Scientist: The target is the regulatory protein RecX from Pseudomonadota: MSQAPSLRARALRYLARREHTRAELENKLSGQTEDESELAAVLDDLARSGFLSDQRALENMINAHRGKRGAARIVHNLRNKGVGEELITAALPGLKAGETDAARNVWQRKFGALPHNASERARQMRFLQNRGFDFETIRIVLRDAEAKR

The starting nanobody, numbered sequentially along its chain: QVQLQESGGGLVQAGGSLRLSCAASGGDTNFFSMAWFRQAPGKAREFAAGILVEEGVTDYEDSVKGRFTISRDNAKNTMYLQMNSLKPEDTAVYYCAATSDPDKHVLRYESNYDYWGKGTQVTVSS

Predicted complex (target, then binder):
Amino acid sequence: MSQAPSLRARALRYLARREHTRAELENKLSGQTEDESELAAVLDDLARSGFLSDQRALENMINAHRGKRGAARIVHNLRNKGVGEELITAALPGLKAGETDAARNVWQRKFGALPHNASERARQMRFLQNRGFDFETIRIVLRDAEAKR
Amino acid sequence: QVQLQESGGGLVQAGGSLRLSCAASGGDTNFFSMAWFRQAPGKAREFAAGILVEEGVTDYEDSVKGRFTISRDNAKNTMYLQMNSLKPEDTAVYYCAATSDPDKHVLRYESNYDYWGKGTQVTVSS
Repeated sequence: MSQAPSLRARALRYLARREHTRAELENKLSGQTEDESELAAVLDDLARSGFLSDQRALENMINAHRGKRGAARIVHNLRNKGVGEELITAALPGLKAGETDAARNVWQRKFGALPHNASERARQMRFLQNRGFDFETIRIVLRDAEAKR
Repeated sequence: QVQLQESGGGLVQAGGSLRLSCAASGGDTNFFSMAWFRQAPGKAREFAAGILVEEGVTDYEDSVKGRFTISRDNAKNTMYLQMNSLKPEDTAVYYCAATSDPDKHVLRYESNYDYWGKGTQVTVSS
């Protein structure tokens, strides 16, 4: 085995591949050090130097899911990654602004046809809810598709 | 006006080696990140290899890992891509890319790079 890279070098390898939240890096690196003060100092330095930013990690997660997932799913993922509620709250208007178009596109790709009965309608609505779209958004998508008929 | 110039491309038989060079000139060439991207005929341009210039941290696309090595010569302000065990699938135009923005440290993101070379053709025959 080659010599073990420093804690800072290991953190930079993660960050070079994609943005991470501080909590993500804490989870990935905590099992690799017995000195939690050293890990915190490394992460503080990476934040100060611009490599580590919860805001950019949030923006990347939003962009990766835009058009594919509803706001509730994206918020759930952001919380799981340790993004603070202040940043999530600031992002909500942008998440909601594109939600109906995203739901319409997802509905069109998965189903593309109006439900023939109440059971199918419930199935279509559950699918969209599982993707994180709220009830009002789902209702608008199905109503708009019915009017287009 | 920062300019990047690739060289070292050409025709090589499968199993062979090439070394690409990317020389930077004009303006502030104190880059934060540099990378090689490649575009095969009829395909989108894709990440091949990248380096955080000062830290020396590298990343590679899975299909080239173990065969390609990215490096930099600080004295010559030149980045290299050593390509060994070349395969016909490696045939592409190879582009050098760079950014001076420390916030754009993710090597795989094509949109992070502000400066691009014009590309050099690599052709691997069977």

Colleague: All structures and binding outcomes here are computed predictions, not measurements.

Scientist: Putting glutamate in place of the nanobody's Asp59 and tyrosine in place of its Val106 would impair recognition. True?

Colleague: True, predicted recognition is impaired, so the starting design remains the reference. Asp59, in CDR2, only grazes RecX's Ala16 and Arg17, while Val106, in CDR3, rests against its Arg18 and Glu19. The variant has no reliable placement; tyrosine may be too bulky there.

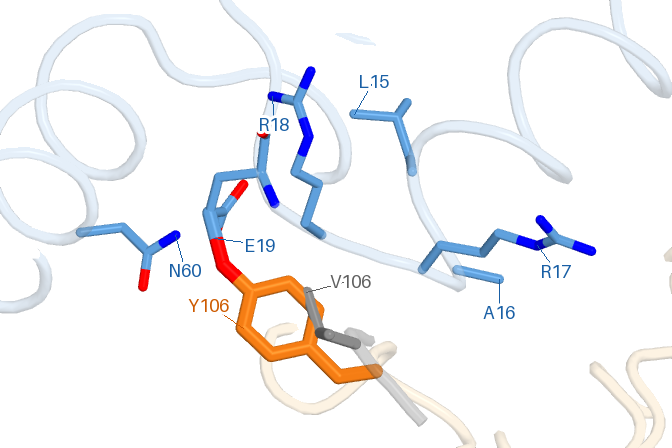
Tyrosine in place of Val106 near RecX's Arg18 and Glu19, with the old side chain gray, the new orange and target residues blue. Throughout, dashed lines are the polar contacts of just the one model drawn; some don't hold up in repeat predictions, and the text doesn't count them.

Scientist: Imagine tyrosine in place of Phe32 and glutamate in place of Arg108. How would affinity compare?

Colleague: Lower than the reference, by prediction. Phe32, in CDR1, lies against RecX's Phe51, and Arg108, in CDR3, sits near its like-charged Arg17. Glutamate should remove that repulsion, yet no dependable complex emerges, and the cause is unclear.

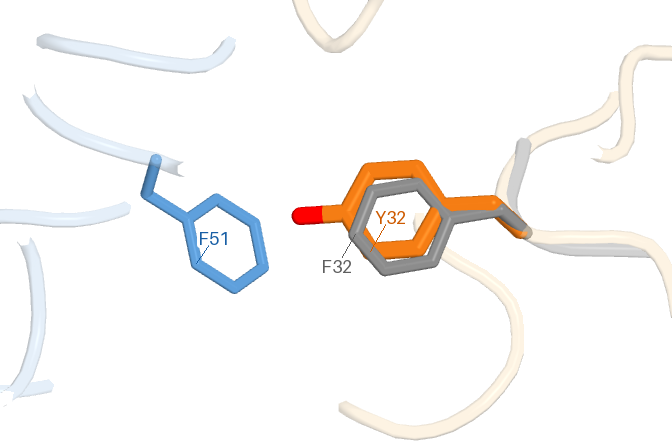
Tyrosine in place of Phe32 beside RecX's Phe51, overlaid on the reference pose.

Scientist: Does asparagine in place of both Ser100 and Asp103, in CDR3, help or hurt?

Colleague: It helps predicted binding, and this becomes the reference. Position 100 makes no consistent contact either way. Asn103 trades a salt bridge with RecX's Arg56 for a hydrogen bond and packing, so a charge seems unnecessary there. The nanobody's Leu52 gains contact with RecX's Leu12, though its Tyr109 loses a hydrogen bond to RecX's Asn60.

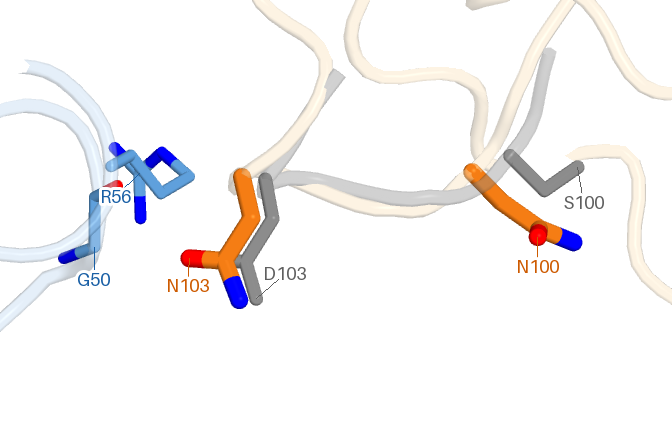
Asparagine in place of Ser100 and Asp103, with RecX's Gly50 and Arg56.

Scientist: Asparagine in place of Val57, valine in place of Asp59 and glutamate in place of Leu107 would impair recognition. True?

Colleague: True, predicted recognition falls sharply, with no trustworthy pose. In the reference, Val57 touches RecX's Leu12 and Arg13, Asp59 now forms a salt bridge with its Arg17, and Leu107 lies against its Ala16, backbone bonded to backbone. Removing an ion pair and two nonpolar side chains together may be too much.

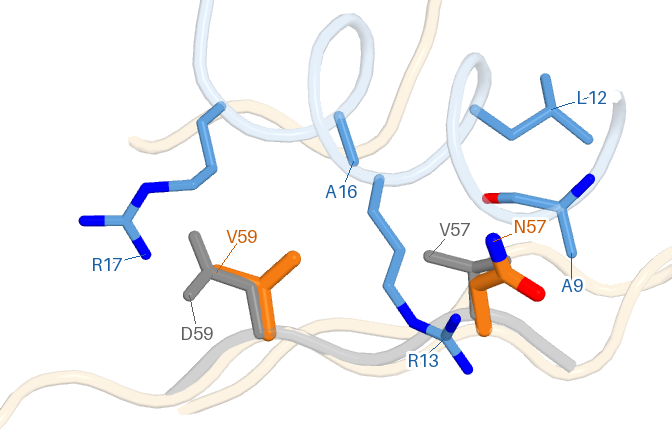
Asparagine in place of Val57 and valine in place of Asp59, overlaid on the reference pose near RecX's Leu12, Arg13 and Arg17.

Scientist: How would affinity compare with asparagine in place of Asp28, isoleucine in place of Val57 and threonine in place of Asn103?

Colleague: Much higher in the prediction, making this the reference. Position 28, in CDR1, still has no stable contact. The longer Ile57 adds RecX's Ala9 to valine's partners. Thr103 gives up the hydrogen bond but nestles against RecX's Gly50 and Arg56, while the nanobody's Pro102 gains contact with RecX's Phe51. Closer packing may explain the gain, though no substitution is isolated.

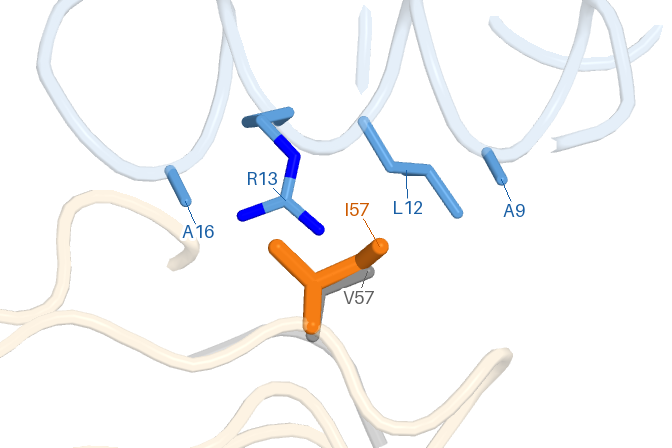
Isoleucine in place of Val57 beside RecX's Ala9, Leu12 and Arg13.

Scientist: Do alanine in place of Ser33 and valine in place of Ile57 help or hurt?

Colleague: Neither, as modelled, so the reference stands. Position 33 has no lasting contact before or after. Val57 keeps RecX's Leu12 and Arg13 but drops Ala9, suggesting that the extra reach matters little.

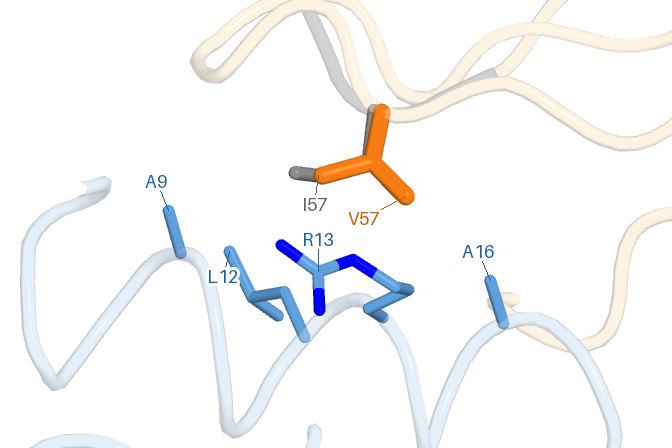
Valine in place of Ile57 beside RecX's Ala9, Leu12 and Arg13.

Scientist: Isoleucine in place of Thr58 and threonine in place of Val106 would impair recognition. True?

Colleague: True, predicted recognition is badly impaired. Position 58 goes from no regular contact to brushing RecX's Arg13. Val106 touches RecX's Arg17 and Arg18 in this reference, but threonine keeps only Arg17. The nanobody's Glu54 also stops packing against RecX's Arg8 and Leu12. Threonine nearly matches valine's shape, so its polarity may be the trouble.

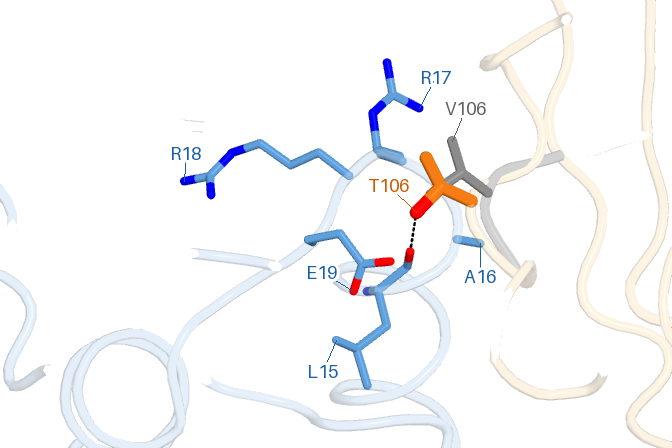
Threonine in place of Val106 near RecX's Arg17 and Arg18.

Scientist: Imagine arginine in place of Thr103 and glycine in place of Val106. What happens to affinity?

Colleague: It is expected to be far lower. Arg103 loses RecX's Gly50 and lies against the like-charged Arg56. Glycine, lacking a side chain, gives up valine's packing and merely skims RecX's Leu15 and Ala16. The nanobody's Glu54 also loses its salt bridge to RecX's Arg8.

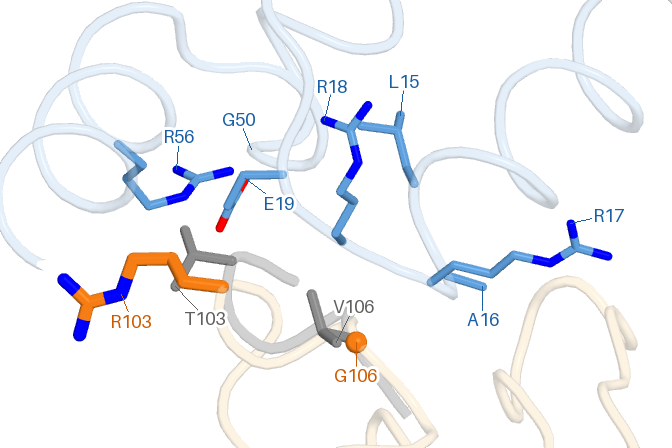
Arginine in place of Thr103 and glycine in place of Val106, with RecX's Leu15 through Glu19, Gly50 and Arg56.

Scientist: Do leucine in place of Ile57 and phenylalanine in place of Val106 help or hurt?

Colleague: They hurt predicted binding greatly, leaving no convincing pose. Both positions touch RecX in the reference and both stay hydrophobic, so shape may be the issue. Like tyrosine earlier, phenylalanine could crowd RecX's Arg17 and Arg18.

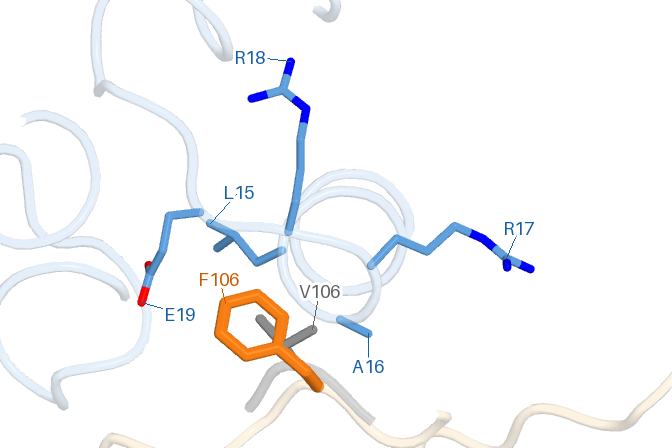
Phenylalanine in place of Val106 near RecX's Arg17 and Arg18.

Scientist: Tyrosine in place of Glu55 and tryptophan in place of Arg108 would impair recognition. True?

Colleague: Not true; predicted recognition holds steady, and the reference stays. Tyr55, in CDR2, keeps RecX's Leu12 and exchanges Ala9 for Phe51. Trp108 leans on RecX's Arg17, where arginine had no firm contact. These gains may offset the nanobody's Glu54 losing RecX's Arg8, and its Leu52 losing RecX's Leu12.

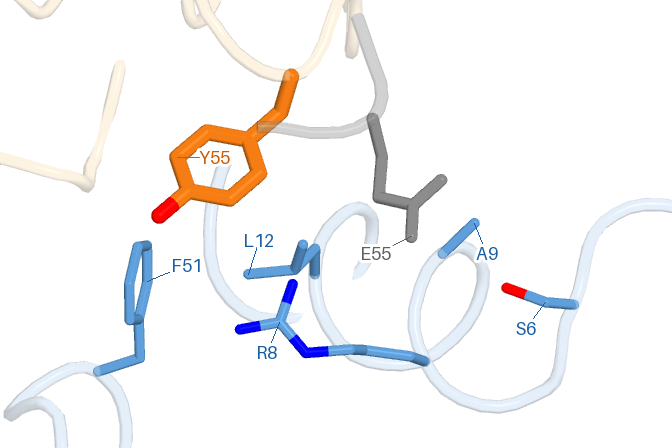
Tyrosine in place of Glu55 near RecX's Ala9, Leu12 and Phe51.

Scientist: How would affinity compare with isoleucine in place of Phe32 and serine in place of Ile57?

Colleague: Higher, by prediction, and this becomes the reference. Ile32 maintains the contact with RecX's Phe51, while Ser57 retains only Arg13. The nanobody's Glu55 gains a salt bridge to that arginine, and its Thr58 backbone gains a hydrogen bond to RecX's Arg17. The smaller serine may let CDR2 settle closer, though Ile32 could contribute too.

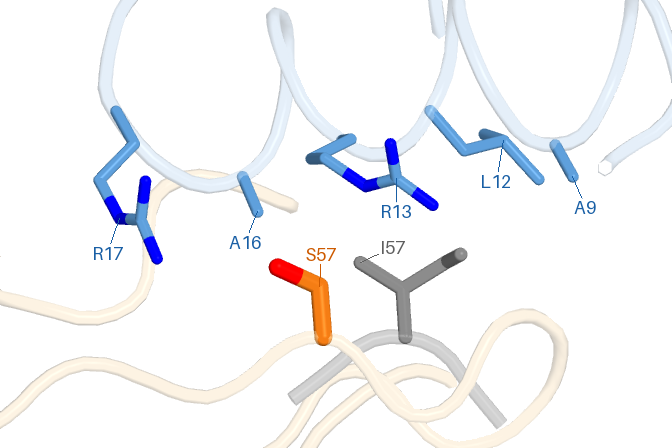
Serine in place of Ile57 near RecX's Ala9, Leu12 and Arg13.

Scientist: Do lysine in place of Ile32 and glutamine in place of Thr103 help or hurt?

Colleague: They hurt modelled binding. Gln103 keeps threonine's partners, RecX's Gly50 and Arg56, but Lys32 leaves its Phe51, and the nanobody's Glu55 loses its salt bridge. A charged side chain probably suits that hydrophobic spot poorly.

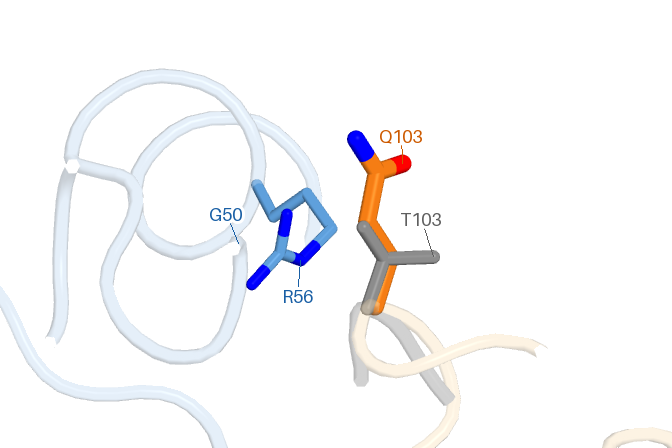
Glutamine in place of Thr103 beside RecX's Gly50 and Arg56.

Scientist: Tyrosine in place of Glu55 and serine in place of Val106 would impair recognition. True?

Colleague: True, severely so in the prediction. Tyr55 hydrogen-bonds to RecX's Arg8 but cannot replace the salt bridge to its Arg13, which was absent when tyrosine was tolerated earlier. Ser106 only skims the surface where valine meets RecX's Arg18 and Glu19. The nanobody's Thr58, His105 and Tyr109 also lose hydrogen bonds.

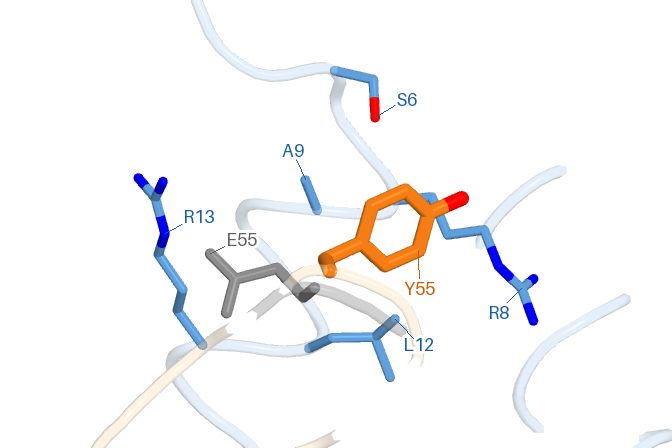
Tyrosine in place of Glu55 near RecX's Arg8, Leu12 and Arg13.

Scientist: Imagine glycine in place of Ile32 and arginine in place of Pro102. How would affinity compare?

Colleague: Predicted affinity is lower. Arg102 still touches RecX's Phe51, but Gly32 does not, and the nanobody's Glu55 salt bridge disappears. Losing isoleucine's bulk or proline's rigidity could loosen the fit.

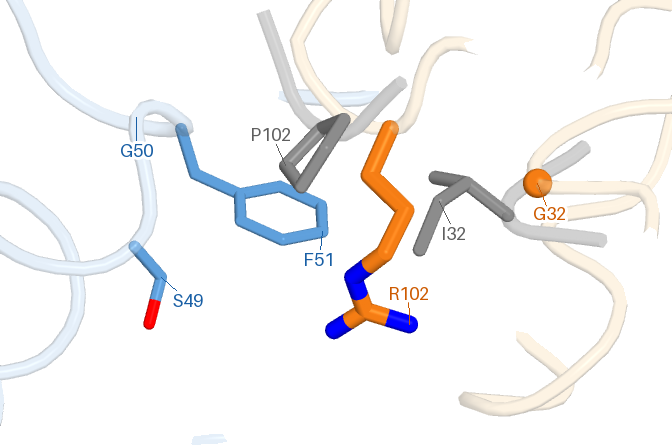
Glycine in place of Ile32 and arginine in place of Pro102 near RecX's Phe51.

Scientist: Do phenylalanine in place of Ser57, valine in place of Thr58 and asparagine in place of Leu107 help or hurt?

Colleague: They hurt predicted binding heavily. Phe57 adds contact with RecX's Ala16, but position 58 loses its backbone bond to RecX's Arg17. Asn107 keeps the backbone bond to Ala16 without leucine's packing. The new ring may displace CDR2, since the nanobody's Leu52 and Glu54 also lose contacts.

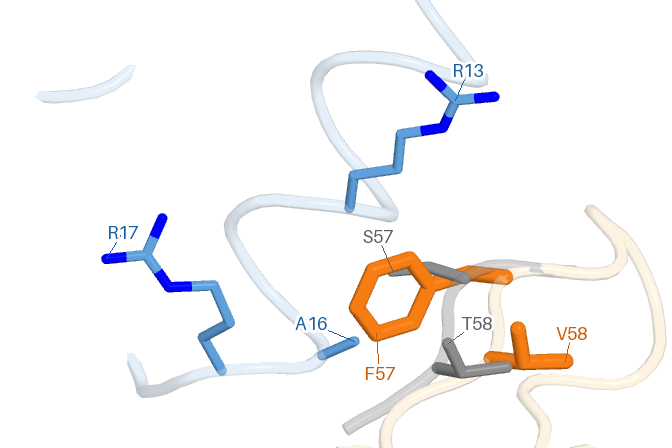
Phenylalanine in place of Ser57 and valine in place of Thr58, with RecX's Arg13, Ala16 and Arg17.

Scientist: Leucine in place of Ile32 and lysine in place of Tyr109 would impair recognition. True?

Colleague: Not true; predicted recognition is roughly unchanged, and the reference stays. Leu32 touches RecX's Phe51 more lightly, and Lys109 lacks tyrosine's hydrogen bond to its Asn60, which therefore seems dispensable.

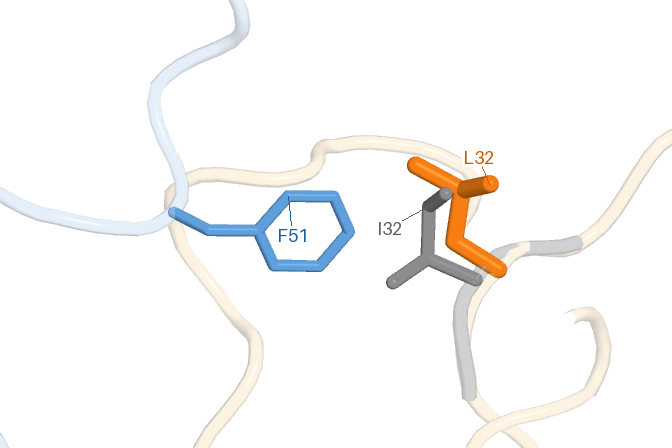
Leucine in place of Ile32 beside RecX's Phe51.

Scientist: Which design comes out best overall?

Colleague: The one carrying Asn28, Ile32, Ser57, Asn100 and Thr103, confidently modelled and predicted to bind far better than the start: QVQLQESGGGLVQAGGSLRLSCAASGGNTNFISMAWFRQAPGKAREFAAGILVEEGSTDYEDSVKGRFTISRDNAKNTMYLQMNSLKPEDTAVYYCAATNDPTKHVLRYESNYDYWGKGTQVTVSS

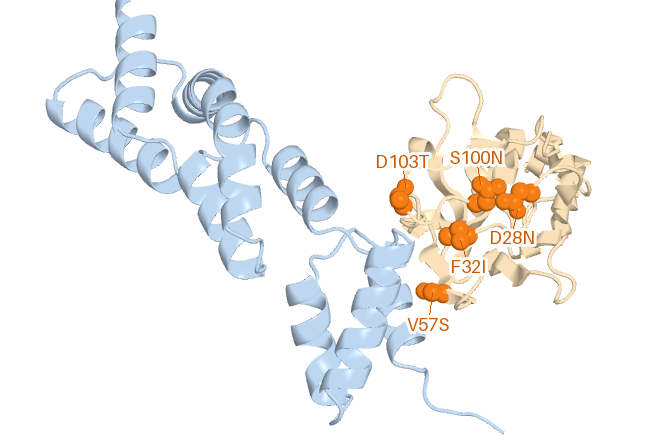
The final complex, with RecX pale blue, the nanobody pale orange and side chains that differ from the start as orange spheres.

Scientist: What does RecX want from a binder?

Colleague: Along its arginine-rich helix, the predictions favor acidic partners: the nanobody's Glu54, Glu55 and Asp59 pair with RecX's Arg8, Arg13 and Arg17, respectively, with a small serine at 57. They also favor nonpolar cover, with Leu52 against RecX's Leu12 and Ala16, and Ile32 and Pro102 against its Phe51.

In CDR3, they favor neutral Thr103 beside RecX's Arg56, and compact, hydrophobic Val106 against its Arg18 and Glu19. The nanobody's His105, never varied, hydrogen-bonds to RecX's Leu15, Glu19, Phe51 and Arg56, while Leu107 holds its Ala16 by backbone and side chain.

They disfavor aromatic, polar or absent side chains at 106, polar ones at 107, and lysine or glycine at 32. Substitutions always came in groups, so each of these preferences is an inference.